# Designing a nanobody against an acyl carrier protein

The target is acyl carrier protein from a Planctomycetota bacterium: MGIPTINQRVTAAIAEEFELDSAQITPDARLIEDLGLDSLDSVDLIAALEREFKVKCPEAEARNLRTVGEIFEFVAQLQPA

The starting nanobody, numbered sequentially along its chain: QVQLVESGGGLVQAGGSLRLSCAASGNISYVRNMGWYRQTPGSQRELVATIRVLLGRFAGNTNYVDSVKGRFTISGDNAKNTVYLQMSSLKPEDTAVYYCNLVRIDPDTDEYYDYWGQGTQVTVSS

Here is the predicted structure of the unmutated complex.
Amino acid sequence: MGIPTINQRVTAAIAEEFELDSAQITPDARLIEDLGLDSLDSVDLIAALEREFKVKCPEAEARNLRTVGEIFEFVAQLQPA
Amino acid sequence: QVQLVESGGGLVQAGGSLRLSCAASGNISYVRNMGWYRQTPGSQRELVATIRVLLGRFAGNTNYVDSVKGRFTISGDNAKNTVYLQMSSLKPEDTAVYYCNLVRIDPDTDEYYDYWGQGTQVTVSS
């Protein structure tokens, strides 16, 4: 068992928060159109990510996230050096 | 598969100014930072300035080595994927080869990868 990657942790956090099958959570999956998340779910998504990674998500950039791949890159870039 | 192309170096008198440019191309997803380092013969490369990248955009988070604070400014042009180093009030001690740096995060391992340009010579005459 290895240490999960950031993307694996993001996938697990999304799957748990929204009771989704992890197989649906692919980089090209669109949050609204493919995963069925609405605008209220975006608040819960950000809170879940902040809780999992112990970071503050910049709101201006976070509200423009449209796909899982964008979330992956966003979270990776927020990690401490 | 990241390419960095530096330009803007040269010879300048003390007190003068230069602007270095570094254009990034290739796979530029997951870029965390870009920046400038410098090196003189017989020494290790020294950090000069860095700028944070977030979702392919240059953020305002910058860092400078103390010796250049107030004299050098790092900035970026999102449309050109280009970072700049504006160097003012140049001193002979600033003479060095200046290297562009880009730090990418490998999404499969979460490890950082450094990419380097070939360097551009800056010479400051007294």

All structures and binding effects here are computed predictions, not measurements.

## Round 1

Q: Is the combination of nanobody mutations Y30→H, R52→H and P107→Q positive, negative or null for affinity?

A: Negative, the prediction says. In the starting design, our first baseline, Y30 in CDR1 rests against the target's helical F72, E73 and A76. R52 in CDR2 hydrogen-bonds to the backbone of target Q77, while P107 in CDR3 only grazes target T5 and N7. The variant has no reliable placement. The shorter histidines may fall short of their partners, but no single mutation can be blamed.

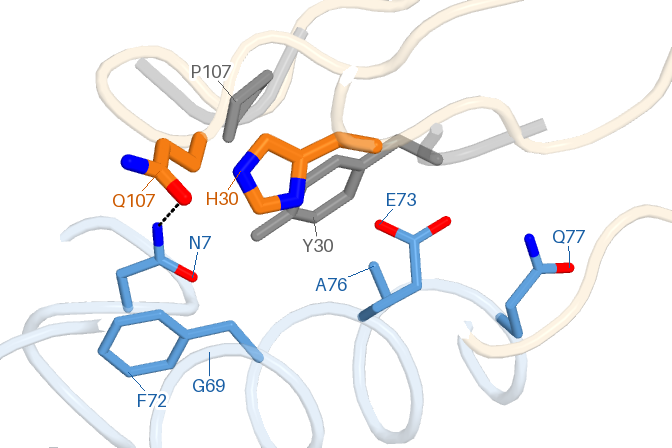
Y30→H and P107→Q near target N7, F72, E73 and A76, with old side chains gray, new ones orange and target residues blue. Dashes in these pictures mark polar contacts in a single prediction; the text goes by what most predictions agree on, which may be fewer bonds.

## Round 2

Q: For binding, is the variant with V31→I, V53→A and P107→M an upgrade or a downgrade?

A: A predicted downgrade. V31 in CDR1 hydrogen-bonds to target Q77 through its backbone, which isoleucine could also do. V53 in CDR2 and P107 hardly meet the target. These contacts do not explain why the variant's pose becomes uncertain.

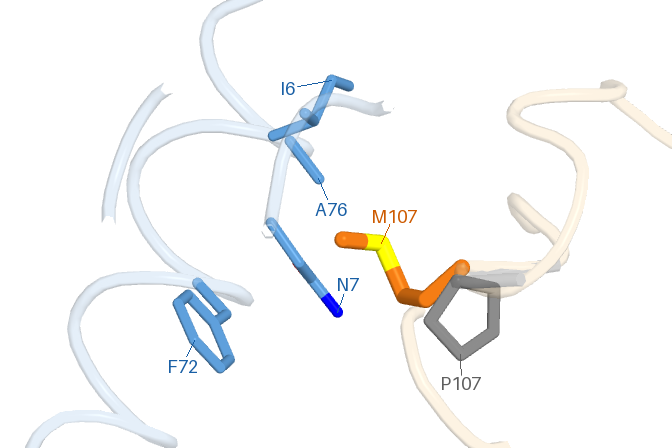
P107→M beside target I6, N7, F72 and A76.

## Round 3

Q: Could you tell me whether Y30→H, V31→Q and D110→S together lose or gain affinity relative to the baseline?

A: They are expected to lose affinity. Besides changing both CDR1 positions on the target helix, they shorten D110 in CDR3, which lies against target T5 and I6 and hydrogen-bonds to the I6 backbone. No dependable pose emerges, perhaps because two parts of the interface are disturbed at once.

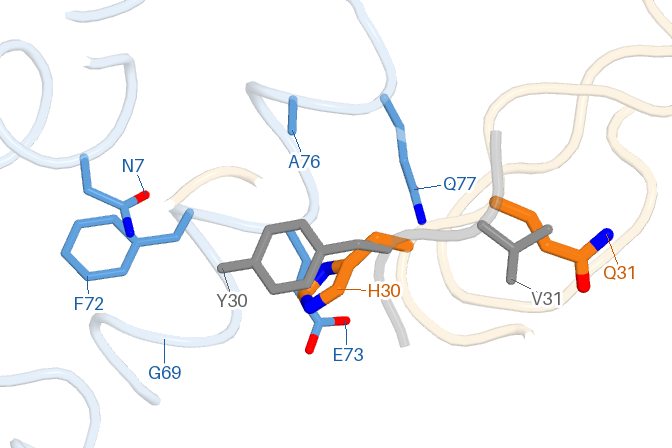
Y30→H and V31→Q with target F72, E73, A76 and Q77.

## Round 4

Q: With Y112→H, is binding tightened or loosened?

A: Loosened, by the look of the model. Y112 in CDR3 hydrogen-bonds to the backbone of target P80 and leans on A81, at the end of the target chain. The histidine variant cannot be placed with confidence. Its smaller ring probably lacks the reach of tyrosine's hydroxyl.

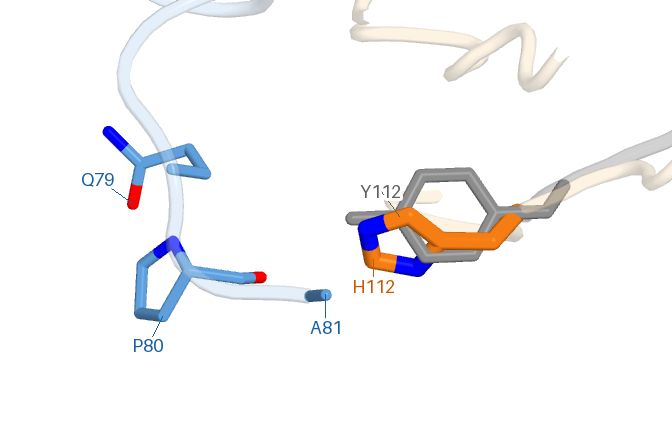
Y112→H next to target Q79, P80 and A81.

## Round 5

Q: How do R32→K, L55→P and I105→T together rate for affinity: positive, negative or null?

A: Negative, most likely, going by the prediction. R32 in CDR1 hydrogen-bonds to the backbone of target Q79, and I105 in CDR3 touches target A76. L55 in CDR2 covers target E73 and F74, and its backbone hydrogen-bonds to Q77. The variant's pose is unresolved. Proline has no backbone NH and restricts loop shape, making it a plausible but unproven cause.

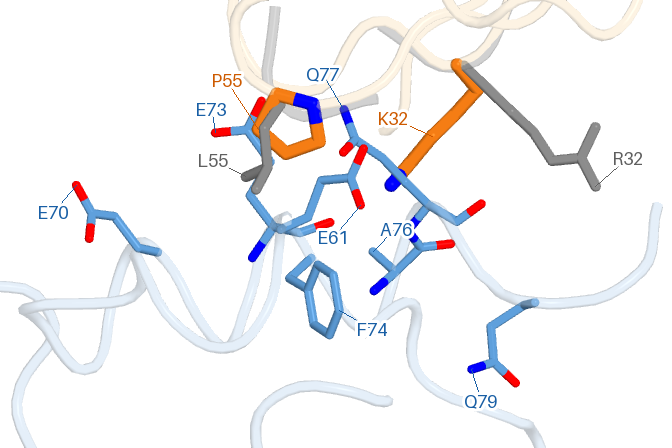
R32→K and L55→P, laid onto the earlier design's pose, with target E73, F74, Q77 and Q79.

## Round 6

Q: Is the variant with S29→R, L54→H and L55→V an upgrade or a downgrade for binding?

A: A downgrade, as computed. S29 in CDR1 only brushes target E73, but L54 in CDR2 sits against target E61 and Q77, with L55 alongside on E73 and F74. The model finds no convincing arrangement for the variant. Trading both leucines for a polar ring and a shorter branch may thin this hydrophobic cover.

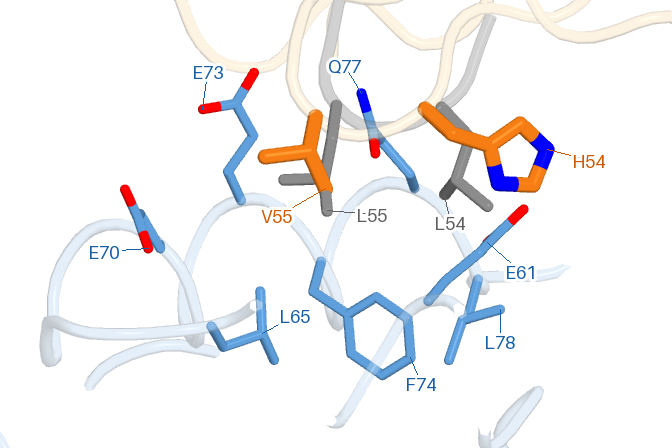
L54→H and L55→V facing target E61, E73, F74 and Q77.

## Round 7

Q: Would you tell me whether Y30→F loses or gains affinity against the baseline?

A: It loses predicted affinity. Phenylalanine keeps the ring that meets target F72, E73 and A76, and the hydrogen bond to E73 comes from the nanobody's backbone. Even so, the pose becomes unreliable. The hydroxyl seems to matter, though the contacts do not show why.

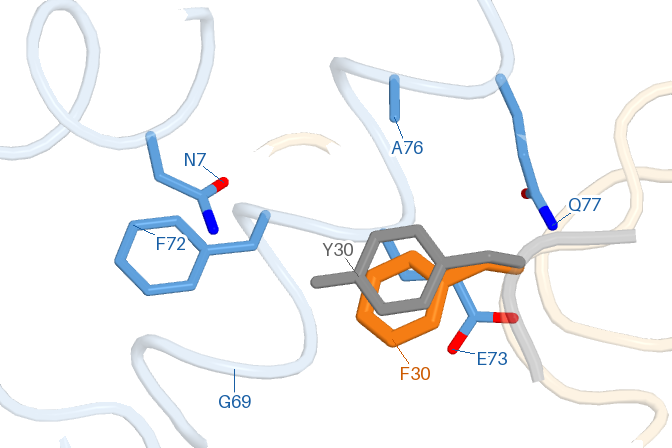
Y30→F beside target F72, E73 and A76.

## Round 8

Q: Does L54→Y tighten or loosen binding?

A: It tightens binding greatly in the model. Leucine meets target E61 and Q77, whereas tyrosine keeps both and also reaches P58, F74 and L78. The long, flat ring probably covers a hydrophobic patch that leucine leaves exposed, with a hydroxyl that tolerates polar surroundings. Y54 enters the baseline.

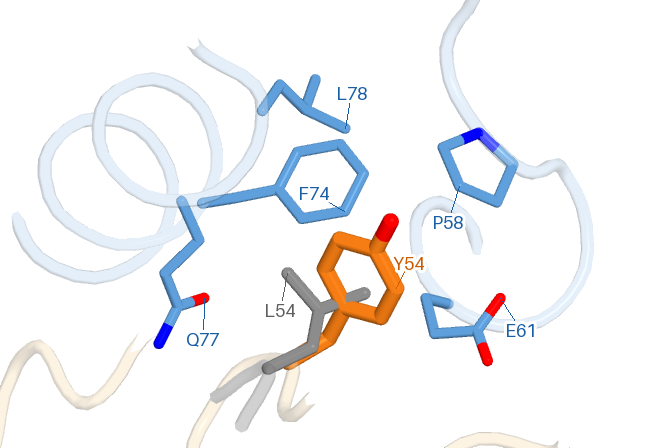
L54→Y among target P58, E61, F74, Q77 and L78.

## Round 9

Q: Is R32→Q positive, negative or null for affinity?

A: Positive, according to the prediction. Glutamine keeps arginine's contact with target Q77 and its hydrogen bond to the Q79 backbone. It gives up A81 but adds a bond to the A76 backbone, suggesting that a compact amide suits the end of this helix.

The rest of the interface adjusts too. The nanobody's R52 gains a bond to the target's Q79 backbone, I105 meets Q79, and P107 forms a backbone-to-backbone bond with target I6. Y30 lets go of target F72 and A76. Q32 joins Y54 in the baseline.

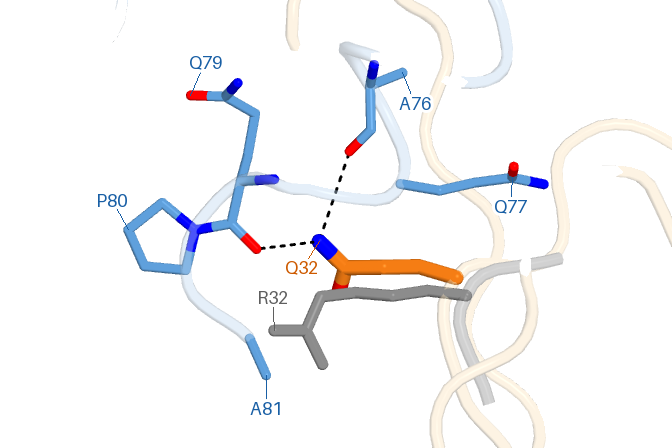
R32→Q with target A76, Q77, Q79 and A81.

## Round 10

Q: For binding, is I105→Y an upgrade or a downgrade?

A: A large predicted downgrade. Isoleucine nestles against target A76 and Q79. With tyrosine, the nanobody takes a different pose, and the ring lands on target P27, away from the original site. The ring may be hard to accommodate among this baseline's side chains.

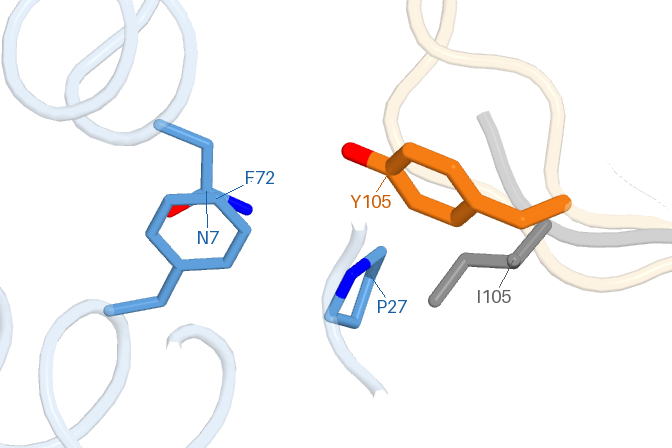
I105→Y, with the old binder laid onto the new pose, near target N7, P27 and F72.

## Round 11

Q: I'd be grateful to know whether N33→A loses or gains affinity relative to the baseline.

A: It loses affinity in the calculation. N33 in CDR1 only skims target A81, and alanine makes no lasting contact. However, neighboring Q32 loses its hydrogen bond to the backbone of target A76. Asparagine may therefore help position its neighbor in this design.

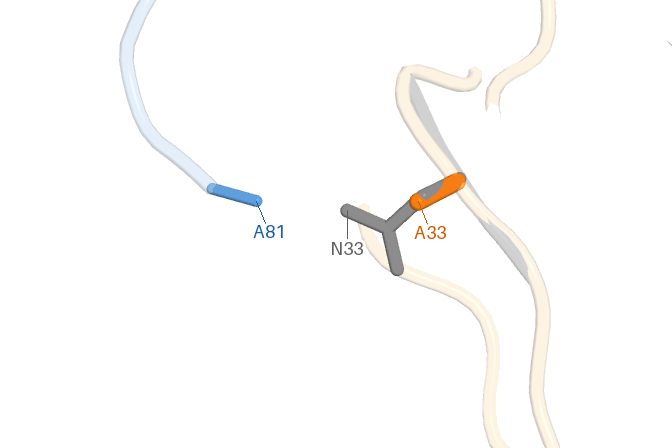
N33→A near target A81.

## Round 12

Q: With I105→W, is binding tightened or loosened?

A: Much loosened, the model suggests. The nanobody again changes pose, exchanging isoleucine's contacts with target A76 and Q79 for tryptophan's with T26 and P27. As with tyrosine, extra bulk alone seems a poor fit here.

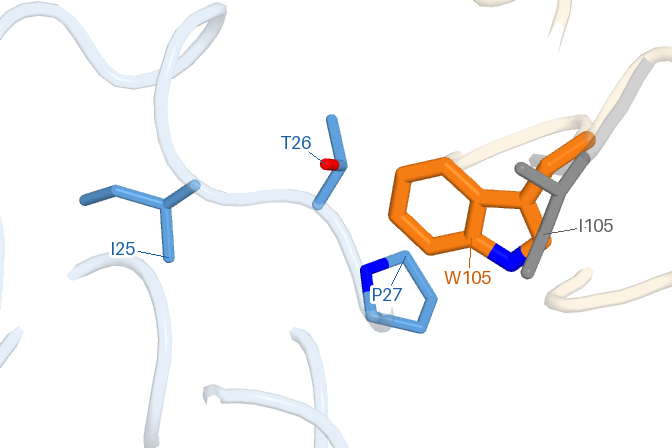
I105→W, with the old binder laid onto the new pose, beside target I25, T26 and P27.

## Round 13

Q: How does Q32→Y rate for affinity: positive, negative or null?

A: Strongly negative, as predicted by the model. Glutamine bonds to the backbone at both A76 and Q79 of the target, while the tyrosine variant has no trustworthy pose. A rigid ring probably cannot follow the path open to flexible glutamine or arginine.

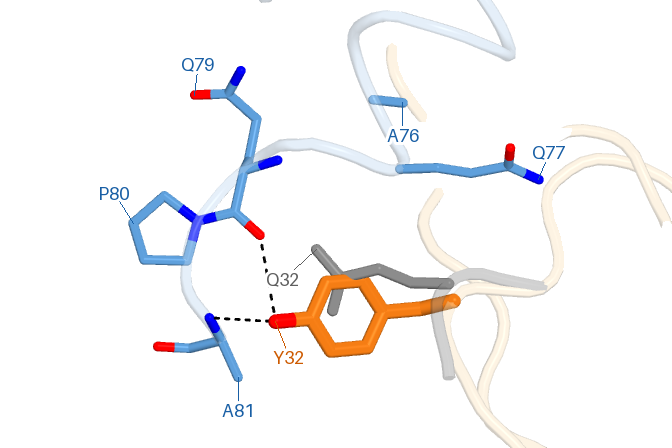
Q32→Y with target A76, Q77 and Q79.

## Round 14

Q: Is the variant with N33→A, I105→Y and D114→N an upgrade or a downgrade?

A: A steep downgrade in computed binding. The first two mutations each fare poorly alone, and the third removes a charge from a CDR3 position with no steady hold on the target. The complex is left unresolved, so neutralizing D114 does not appear to compensate for the other two.

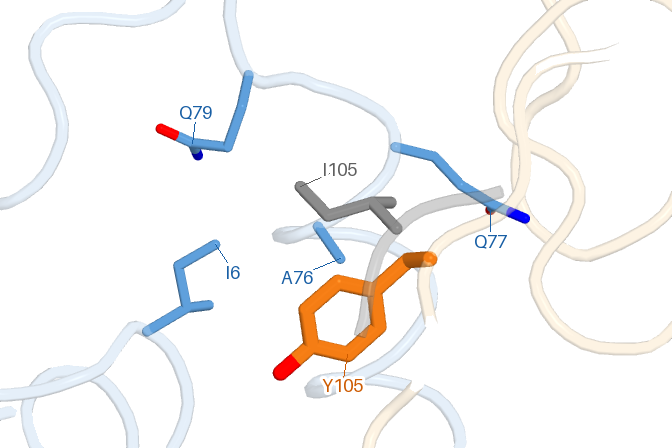
I105→Y, laid onto the earlier design's pose, with target I6, A76, Q77 and Q79.

## Round 15

Q: Could you say whether S29→D, A59→V and I105→T together lose or gain affinity?

A: They are expected to lose a great deal. S29 lies at the edge of target E73, and A59 in CDR2 at the edge of target E61. Aspartate might repel E73, and threonine offers less hydrophobic surface to target A76 and Q79 than isoleucine does. With no clear pose and three mutations, both ideas remain guesses.

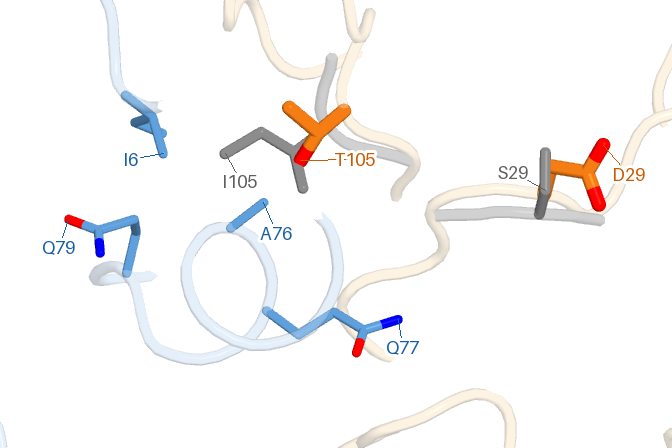
I105→T and S29→D, laid onto the earlier design's pose, with target I6, A76, Q77 and Q79.

## Round 16

Q: Do Y30→N, Y54→V and G56→D together tighten or loosen binding?

A: They loosen it sharply in the prediction, leaving no credible pose. Y30 loses its ring beside target E73, and valine is probably too short to span Y54's patch of target P58, F74 and L78. In CDR2, G56→D also brings a negative charge close to E73. Any of these could contribute.

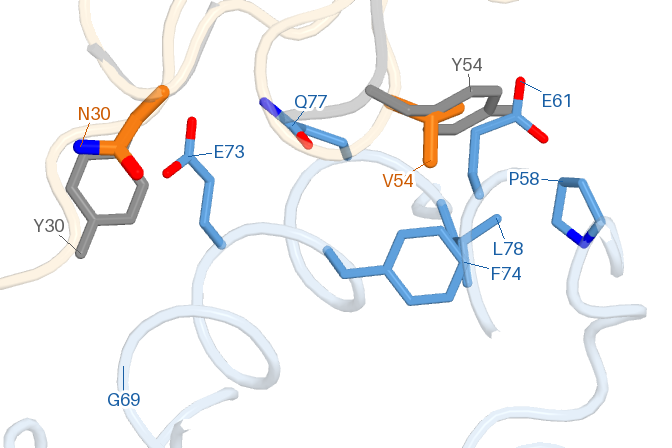
Y54→V and Y30→N, laid onto the earlier design's pose, with target P58, E61, E73, F74 and L78.

## Round 17

Q: Are N33→A, V103→R and I105→Y together positive, negative or null for affinity?

A: Positive, the model indicates. Y105 now stays at the original site, keeping target A76 and exchanging Q79 for I6. A33 has no stable contact, while R103 in CDR3 just reaches target A81, where valine had no steady partner. Y30 regains target F72 and A76. Q32 gains A81 but loses its bond to A76, and P107 loses its hold on target I6.

This variant differs from that of round 14 only in having R103 and keeping D114. Arginine may help the loop accommodate the ring, but it is never tested alone, and its faint contact does not explain the reversal. All three mutations are kept.

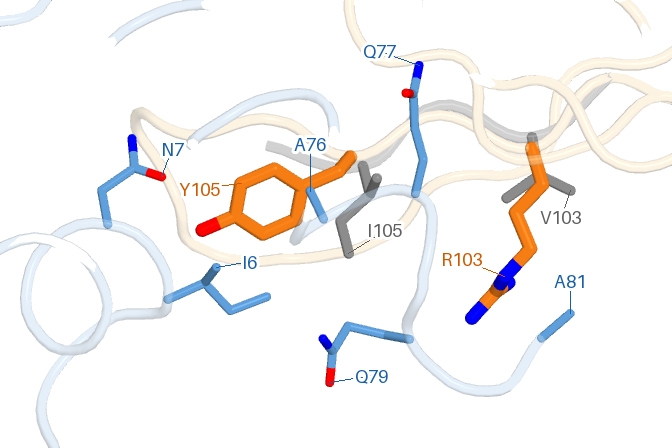
I105→Y and V103→R with target I6, A76, Q79 and A81.

## The best design and what the target wants

The best design carries R32→Q, N33→A, L54→Y, V103→R and I105→Y. Its interface is modelled with confidence, and its predicted binding is far better than at the start.

Final sequence: QVQLVESGGGLVQAGGSLRLSCAASGNISYVQAMGWYRQTPGSQRELVATIRVYLGRFAGNTNYVDSVKGRFTISGDNAKNTVYLQMSSLKPEDTAVYYCNLRRYDPDTDEYYDYWGQGTQVTVSS

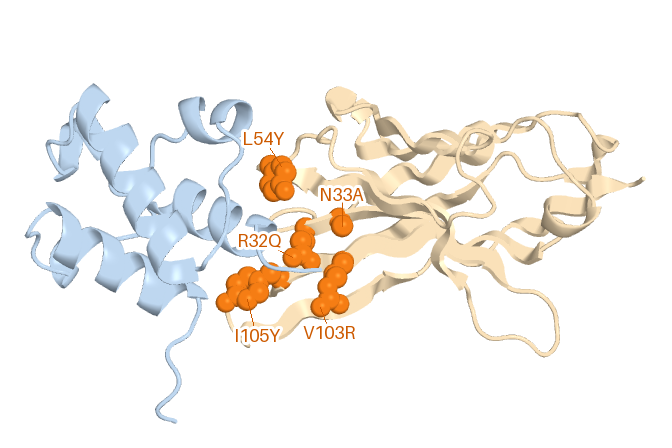
The whole final complex, with the target pale blue, the nanobody pale orange and side chains that differ from the start shown as orange spheres.

The predictions favor hydrophobic cover along the target's last helix and its surroundings. Nanobody position 54 does best with tyrosine, spanning target P58, E61, F74, Q77 and L78. Beside it, L55 covers target E70, E73 and F74, while Y30 covers F72, E73 and A76.

They also favor polar groups that can reach the target's backbone. Q32 bonds to target Q79, R52 to Q77 and Q79, D110 to I6, and Y112, in the final model, to A76. The nanobody's own backbone at V31 and L55 holds target Q77.

The models argue against phenylalanine at nanobody position 30, tyrosine at 32, histidine at 112, and N33→A on its own. At 105, an aromatic ring introduced alone shifts the pose, and tyrosine is favored only in the company of A33 and R103.